# Mutating a minibinder against an archaeal VapC9 protein

The target is a VapC9 PIN-like domain-containing protein from Archaea, possibly just one domain of it: MQKVLVDTCGWVAIVEAGLHLDQELSNLVGTFELVLLKSVEEELQEIQAQRAGTLLLDLLEKKSIQGEPPADAGNHTDDHLLALAKENSWPVITVDTGLKQRLVETGCQVIEVAQRRRLRMLK

The starting design is a 91-residue minibinder: NEYGDTPEELAEDEMYISYAFNLLLQANKTAGKFELTGRQRKKLKGYYKQLEKLKVKLEYLAKNRKAARKDFKDYIKFIEKQFKIIENALN

Folding the sequences together gives this model.
Amino acid sequence: MQKVLVDTCGWVAIVEAGLHLDQELSNLVGTFELVLLKSVEEELQEIQAQRAGTLLLDLLEKKSIQGEPPADAGNHTDDHLLALAKENSWPVITVDTGLKQRLVETGCQVIEVAQRRRLRMLK
Amino acid sequence: NEYGDTPEELAEDEMYISYAFNLLLQANKTAGKFELTGRQRKKLKGYYKQLEKLKVKLEYLAKNRKAARKDFKDYIKFIEKQFKIIENALN
């Protein structure tokens, strides 16, 4: 079972694309389980509060386990994701160009939302 | 399995769980737009009807399956939330 970290913007992009998550992600990594960080959860809660009713967190929680960043990873979501990806060799779903660049430079795998309704492995 | 559901029941349950997840994802995508076109409103009404039929089936499955019962109950709650979201978006 492959663990996959999910960034806030990556999840929003998945929902906005309406892609078939199980099909797309299993084609890339096989049987998987998403890892939901508290910092990502908090960011999604803010987005839900500003949008007219969404199921962002409800749907994500059905596909996720809770994850904890290392104690020394700092406070920023990007740092949490990078630390866990590096420590565990887990791919990260994101569409944030800055985070993608940092992940690639560290040797971590990136999964991005490509052409509408597709996921692809960067590198 | 350890719960006594048959292989055929387990396969059916996985199909309905996957269908429920994807239908909610599609409906949530359309309902989240700031301003809806006539085509998008028609699409939301279609999702509402599909979710109604799915809810009836999930209620039956939640009563008659053991391993996936919690998942079915969860998706019933999500569908109920989605109804409110769609109703607000159409108003």

The site spans two stretches of the target, roughly V15 to D22 and R51 to K63. It combines hydrophobic side chains (V15, L21, L55, L59), charged ones (D58, K62) and exposed loop backbone. Binder helix 1 reaches both stretches, while helix 3 runs along the second.

Every structure and effect on binding here comes from a prediction model, so treat them as presumably reasonable guesses rather than measurements.

## D71L

The D71L mutant scores below the starting design. On binder helix 3, D71 forms a salt bridge with target K62, whereas leucine only grazes that lysine. Losing the charge pair probably explains the drop, despite a new hydrogen bond from binder S18 to target D22.

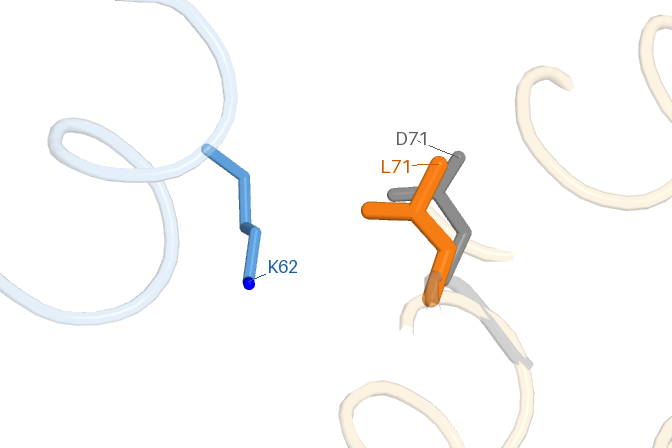
D71L beside target K62, with the old side chain in gray, the new one in orange and the target in blue. Here and below, any dashes link polar atoms that lie close in one sampled model; some don't hold up in repeat predictions, and the text doesn't count them.

## F21Y and L24V

Predicted affinity falls sharply with F21Y and L24V, both on helix 1. The tyrosine keeps the contacts with target L59 and K63 but loses target L21, and the shorter valine hardly reaches L59, where leucine sits snugly. Either mutation could be responsible.

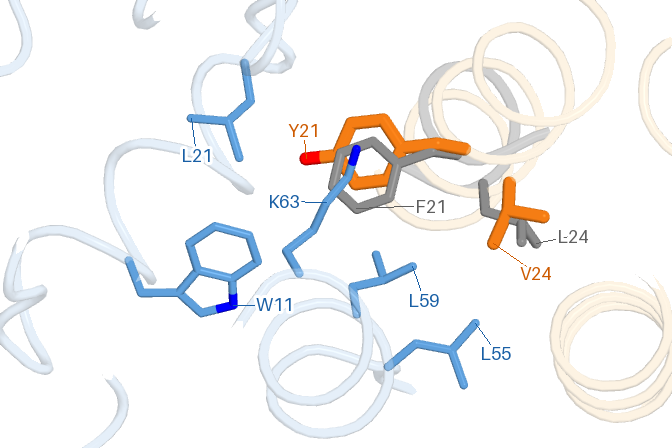
F21Y and L24V with target W11, L21, L55, L59 and K63.

## D74N

D74N is predicted to impair binding severely. Binder D74 lies against target K62 and forms a salt bridge with it, while asparagine makes only a glancing contact. The two side chains are nearly the same size, which points to the negative charge as the important feature.

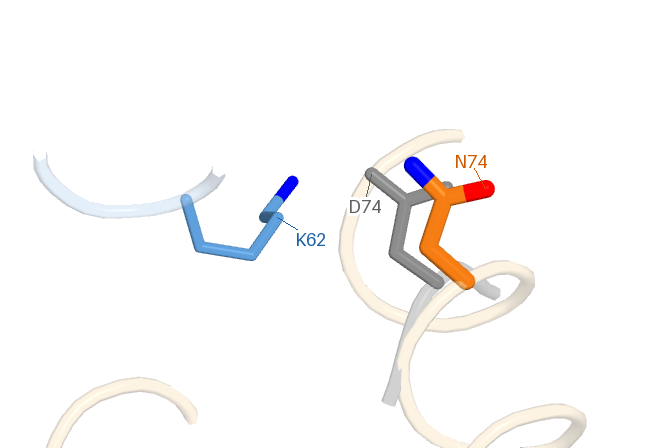
D74N next to target K62.

## L25Q and F78L

Together, L25Q and F78L are predicted to be neutral, and neither is kept. Glutamine retains the contact with target V15 and adds hydrogen bonds to the backbone of target I14 and L19. Meanwhile, binder position 78 loses target K62, and binder L24 loses target L59. Gains and losses may cancel.

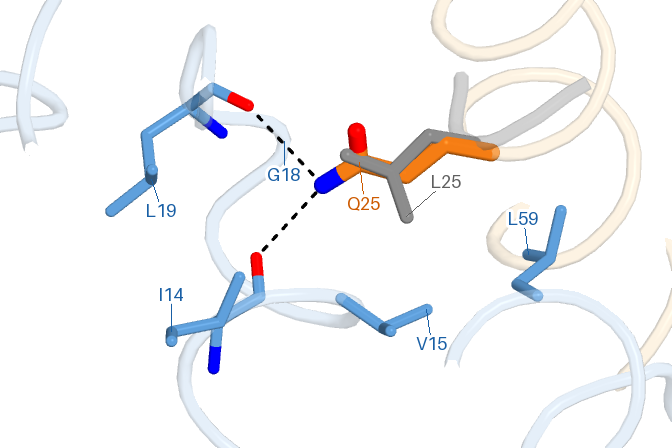
L25Q among target I14, V15, G18, L19 and L59.

## Y75F

With Y75F, predicted affinity is lower than for the starting design. Both rings rest against target K62, so the local contacts do not explain it. Elsewhere, binder Q26 and N28 lose hydrogen bonds to the backbone of target G18 and L55, with N28 switching to target T54. Removing the hydroxyl may shift how the binder sits.

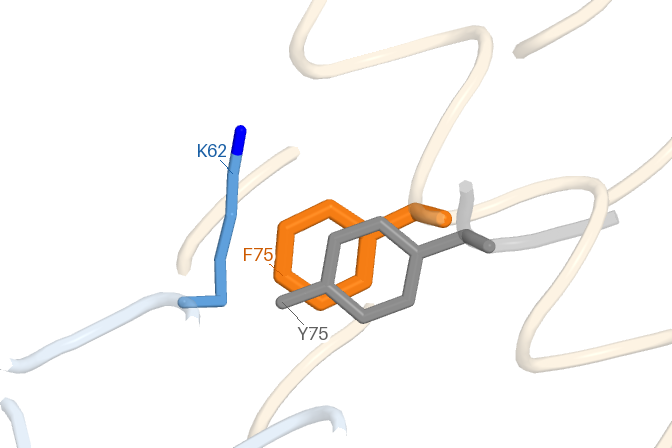
Y75F alongside target K62.

## F21Y

On its own, F21Y scores far below the starting design. Either ring contacts target L21, L59 and K63, so no partner is lost. A plausible cost is burying a hydroxyl with nothing to hydrogen bond to. This mutation could account for the earlier double mutant's drop, leaving the effect of L24V unknown.

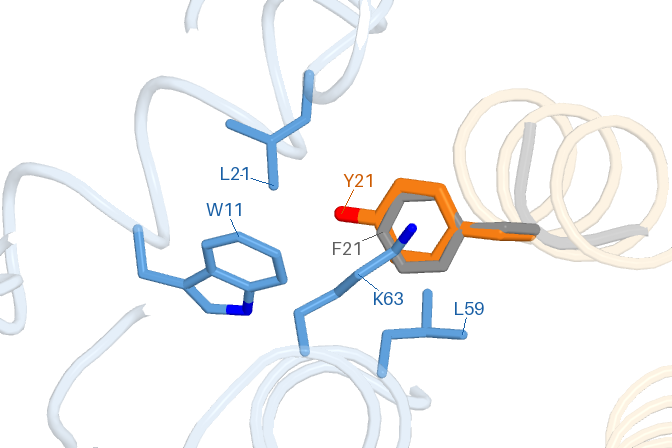
F21Y surrounded by target W11, L21, L59 and K63.

## L24I and F78W

The combination of L24I and F78W is predicted to be strongly deleterious. Isoleucine keeps target L59 and adds L56, while tryptophan adds target L59 and a hydrogen bond to D58. Only the contact between binder I85 and target T54 disappears. The contacts explain little, though a β-branched residue in a helix or a bulkier ring could strain the fit.

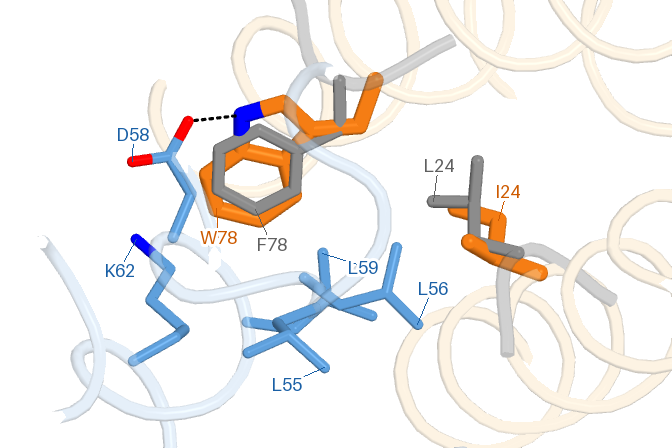
F78W and L24I with target L55, L56, D58, L59 and K62.

## L25V and I85L

Predicted affinity is essentially unchanged by L25V plus I85L, so the starting design stays. Binder position 25 trades target V15 for G18, and position 85 keeps target G53 and T54 but lets go of L55. These aliphatic swaps appear tolerable, at least as a pair.

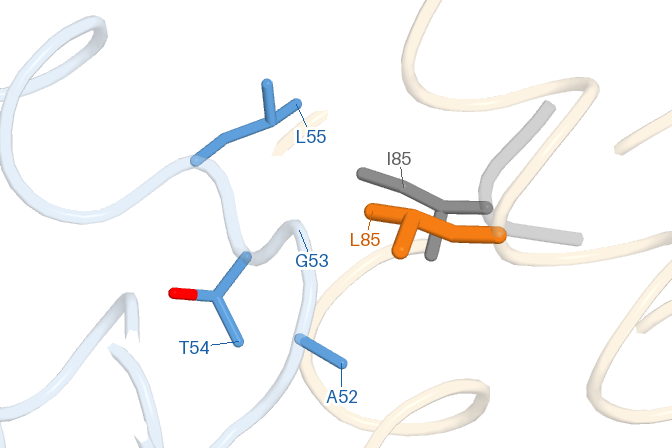
I85L near target A52, G53, T54 and L55.

## F21Q

F21Q makes predicted affinity fall steeply. The mutant cannot be placed reliably on the target, so its contacts are unknown. Phenylalanine nestles against target L21, L59 and K63, and the results for both glutamine and tyrosine suggest that this spot disfavors polar groups.

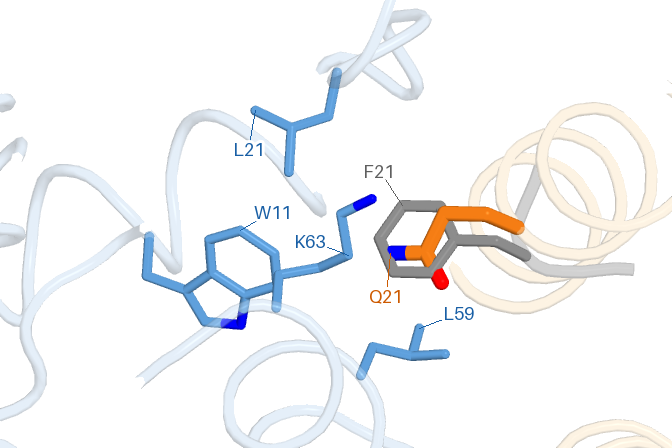
F21Q with target W11, L21, L59 and K63.

## L24Y

The L24Y mutant scores far below the starting design. Leucine leans on target L59, but with tyrosine the model settles on no trustworthy arrangement of the complex. The large ring may simply not fit.

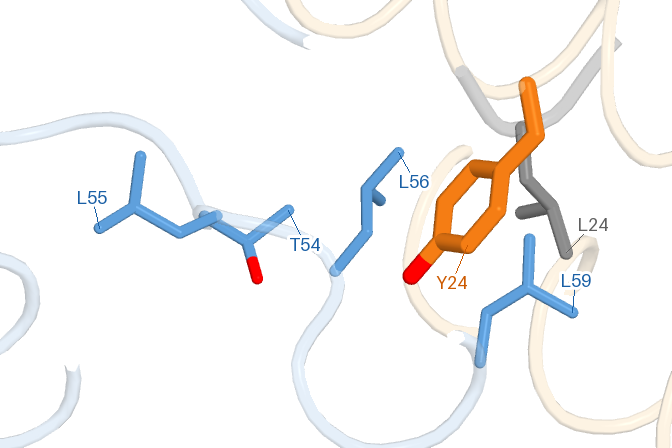
L24Y with target T54, L55, L56 and L59.

## K29Y

Predicted affinity rises with K29Y, and this mutant becomes the best design so far. Tyrosine keeps lysine's contacts with target E16 and A17 and extends to G18, perhaps because a flat ring covers this surface more fully. Binder S18 also gains a hydrogen bond to target D22, although binder Q26 and N28 lose theirs to the target backbone.

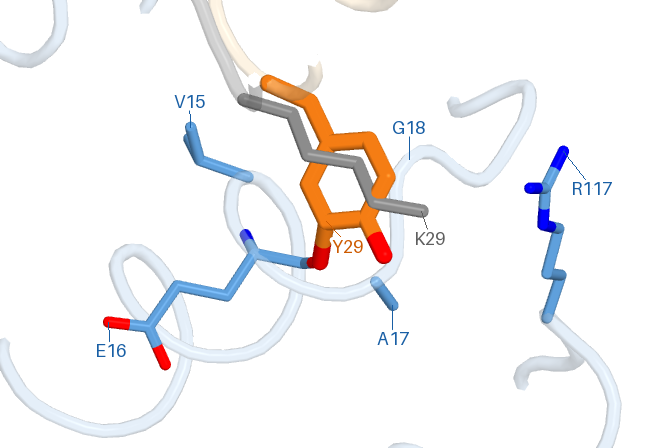
K29Y beside target V15, E16, A17, G18 and R117.

## L24F

Added to the K29Y design, L24F is predicted to impair binding greatly. Phenylalanine touches target L59 just as leucine does, and no lost contact accounts for the result. Taken with L24Y, it suggests that an aromatic ring is the wrong shape for this space.

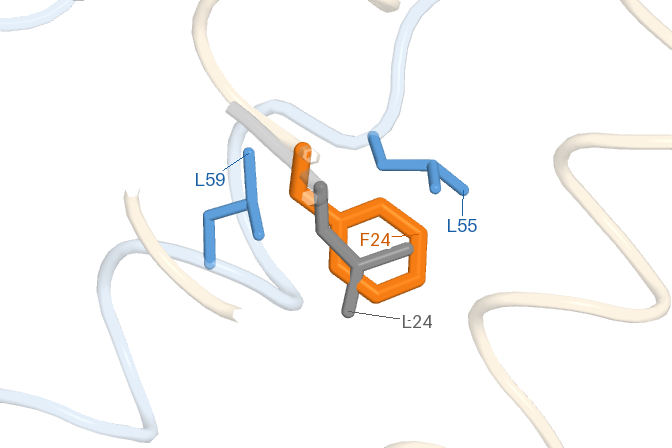
L24F next to target L55 and L59.

## N22T and Y29K

Combining N22T with the reversion Y29K gives lower predicted affinity than the best design so far. Threonine only brushes target H20, which asparagine contacts well. Lysine keeps target E16, loses A17 and G18, and sits near the like charge of target R117. Undoing K29Y could be enough to explain the drop, so the role of N22T is unclear.

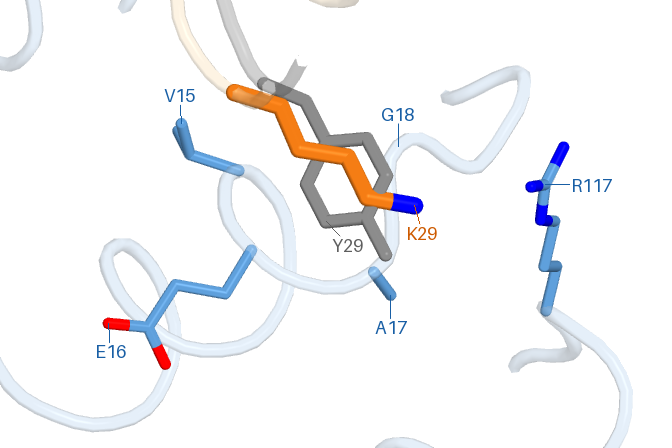
Y29K near target V15, E16, A17, G18 and R117.

## L24K

Predicted affinity is much lower with L24K. No dependable bound structure emerges, but replacing the leucine beside target L59 would presumably push a charge into a hydrophobic part of the interface, where shedding water is costly.

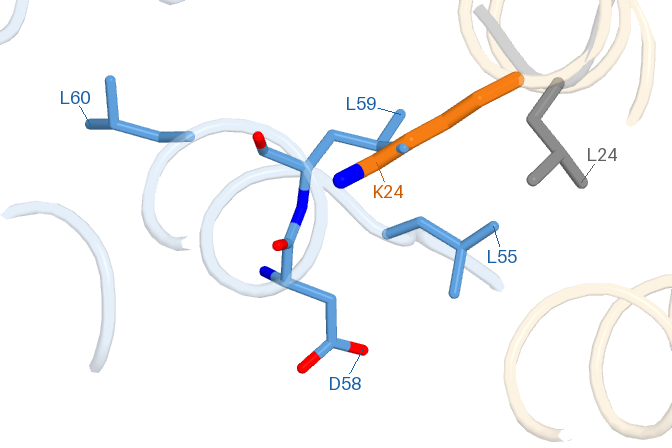
L24K laid onto the earlier design's pose, with target L55, D58, L59 and L60.

## N22Q and N28D

The mutant with N22Q and N28D scores far above the best design so far, and both mutations are carried forward with K29Y. Glutamine, one methylene longer than asparagine, still touches target H20 and now hydrogen bonds to the backbone of target L19 and L21. Aspartate stays against target L55 and gains hydrogen bonds to the backbone of L55 and L56.

Both make chemical sense: an amide can donate and accept hydrogen bonds, and a carboxylate suits the free NH groups at the start of a helix. Because the mutations arrive together, the credit cannot be divided.

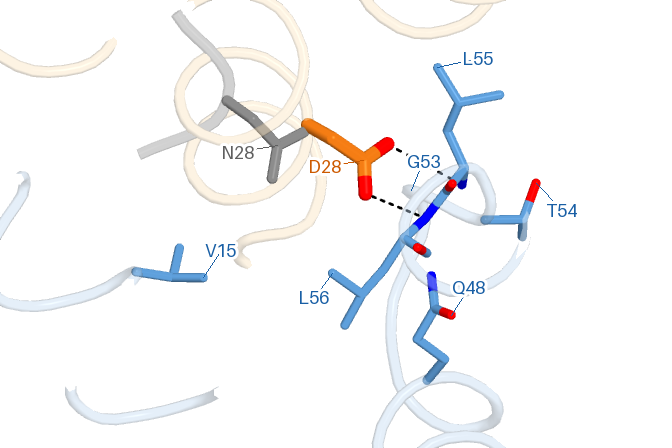
N28D with target V15, Q48, G53, T54, L55 and L56.

## L36E

L36E is predicted to be beneficial and joins the best design so far. Neither leucine nor glutamate makes a lasting target contact here, so the effect is probably indirect. Neighboring binder E35 gains a salt bridge with target R51, while binder D28 loses its hydrogen bond to target L56. Extra negative charge may help draw in the arginine.

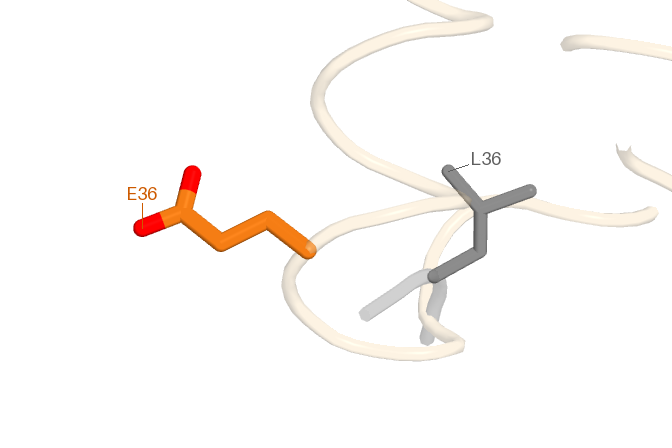
L36E, with the old binder laid onto the new pose and no target residue close enough to draw.

## Q22K

Q22K scores about level with the best design so far and is not kept. Lysine lies against target H20 and gives up glutamine's hydrogen bonds to the backbone of target L19 and L21. Those bonds therefore seem replaceable in this background.

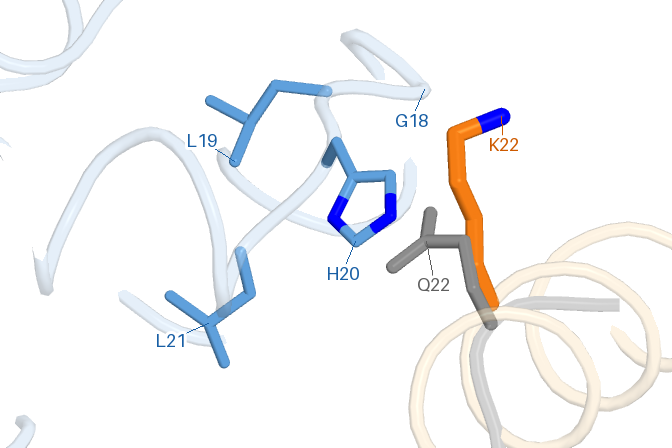
Q22K beside target G18, L19, H20 and L21.

## Y29K

This time, Y29K alone is predicted to be neutral, and tyrosine stays. The ring covers target V15 and E16, whereas lysine hydrogen bonds to their backbone. Binder K33 also gains a salt bridge with target E16, which may compensate. Tyrosine's earlier advantage apparently depends on the surrounding sequence.

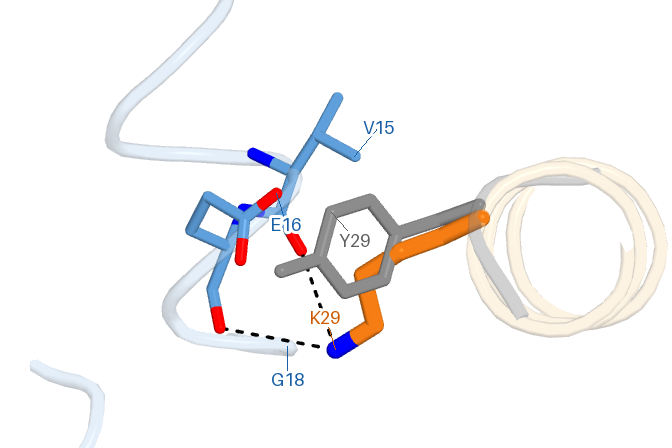
Y29K with target V15, E16 and G18.

## L25A

Predicted affinity falls with L25A. Leucine spans target V15 and L59, linking the two stretches of the site, while alanine scarcely reaches either. The small side chain probably leaves a gap.

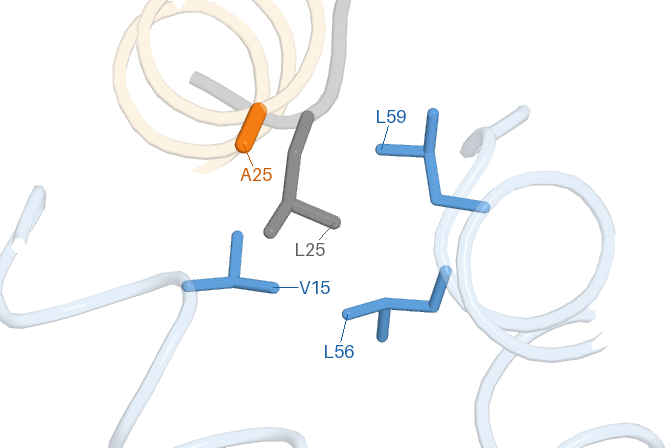
L25A near target V15, L56 and L59.

## The resulting design

The best design overall carries N22Q, N28D, K29Y and L36E, and has a confidently modelled interface with far higher predicted affinity than the start: NEYGDTPEELAEDEMYISYAFQLLLQADYTAGKFEETGRQRKKLKGYYKQLEKLKVKLEYLAKNRKAARKDFKDYIKFIEKQFKIIENALN

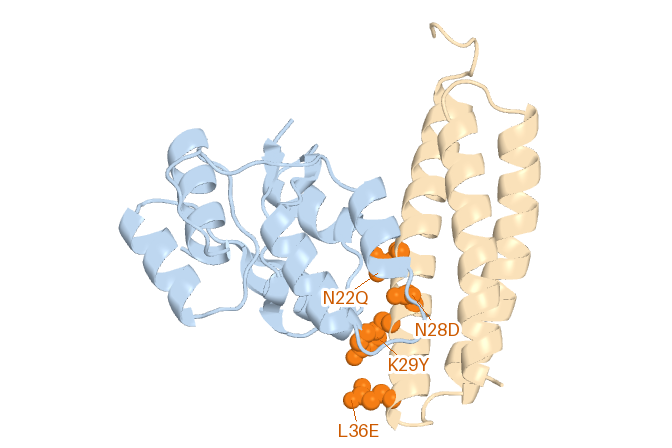
The final complex, with the target in pale blue, the binder in pale orange and the mutated side chains as orange spheres.

## What this target wants from a binder

The predictions favor a closely fitted hydrophobic center on binder helix 1, with F21 and L24 against target L59. Avoid polar groups at 21, and aromatic rings or lysine at 24. Binder position 25 tolerates valine or glutamine in the pairs tried, but alanine appears too small.

On helix 3, they favor acidic D71 and especially D74 facing target K62, with tyrosine over phenylalanine at 75. Binder F78, K81, Q82 and I85 complete that face, though none is tested alone.

Around this center, the largest predicted gain comes from binder Q22 and D28 together, which hydrogen bond to the target backbone. Acidic residues toward the target's R51 loop also look favorable: binder D28 and E35 both pair with that arginine in the final model, and E36 seems to help indirectly. Binder positions 22 and 29 are more forgiving, since each accepts lysine in the final background with little predicted change.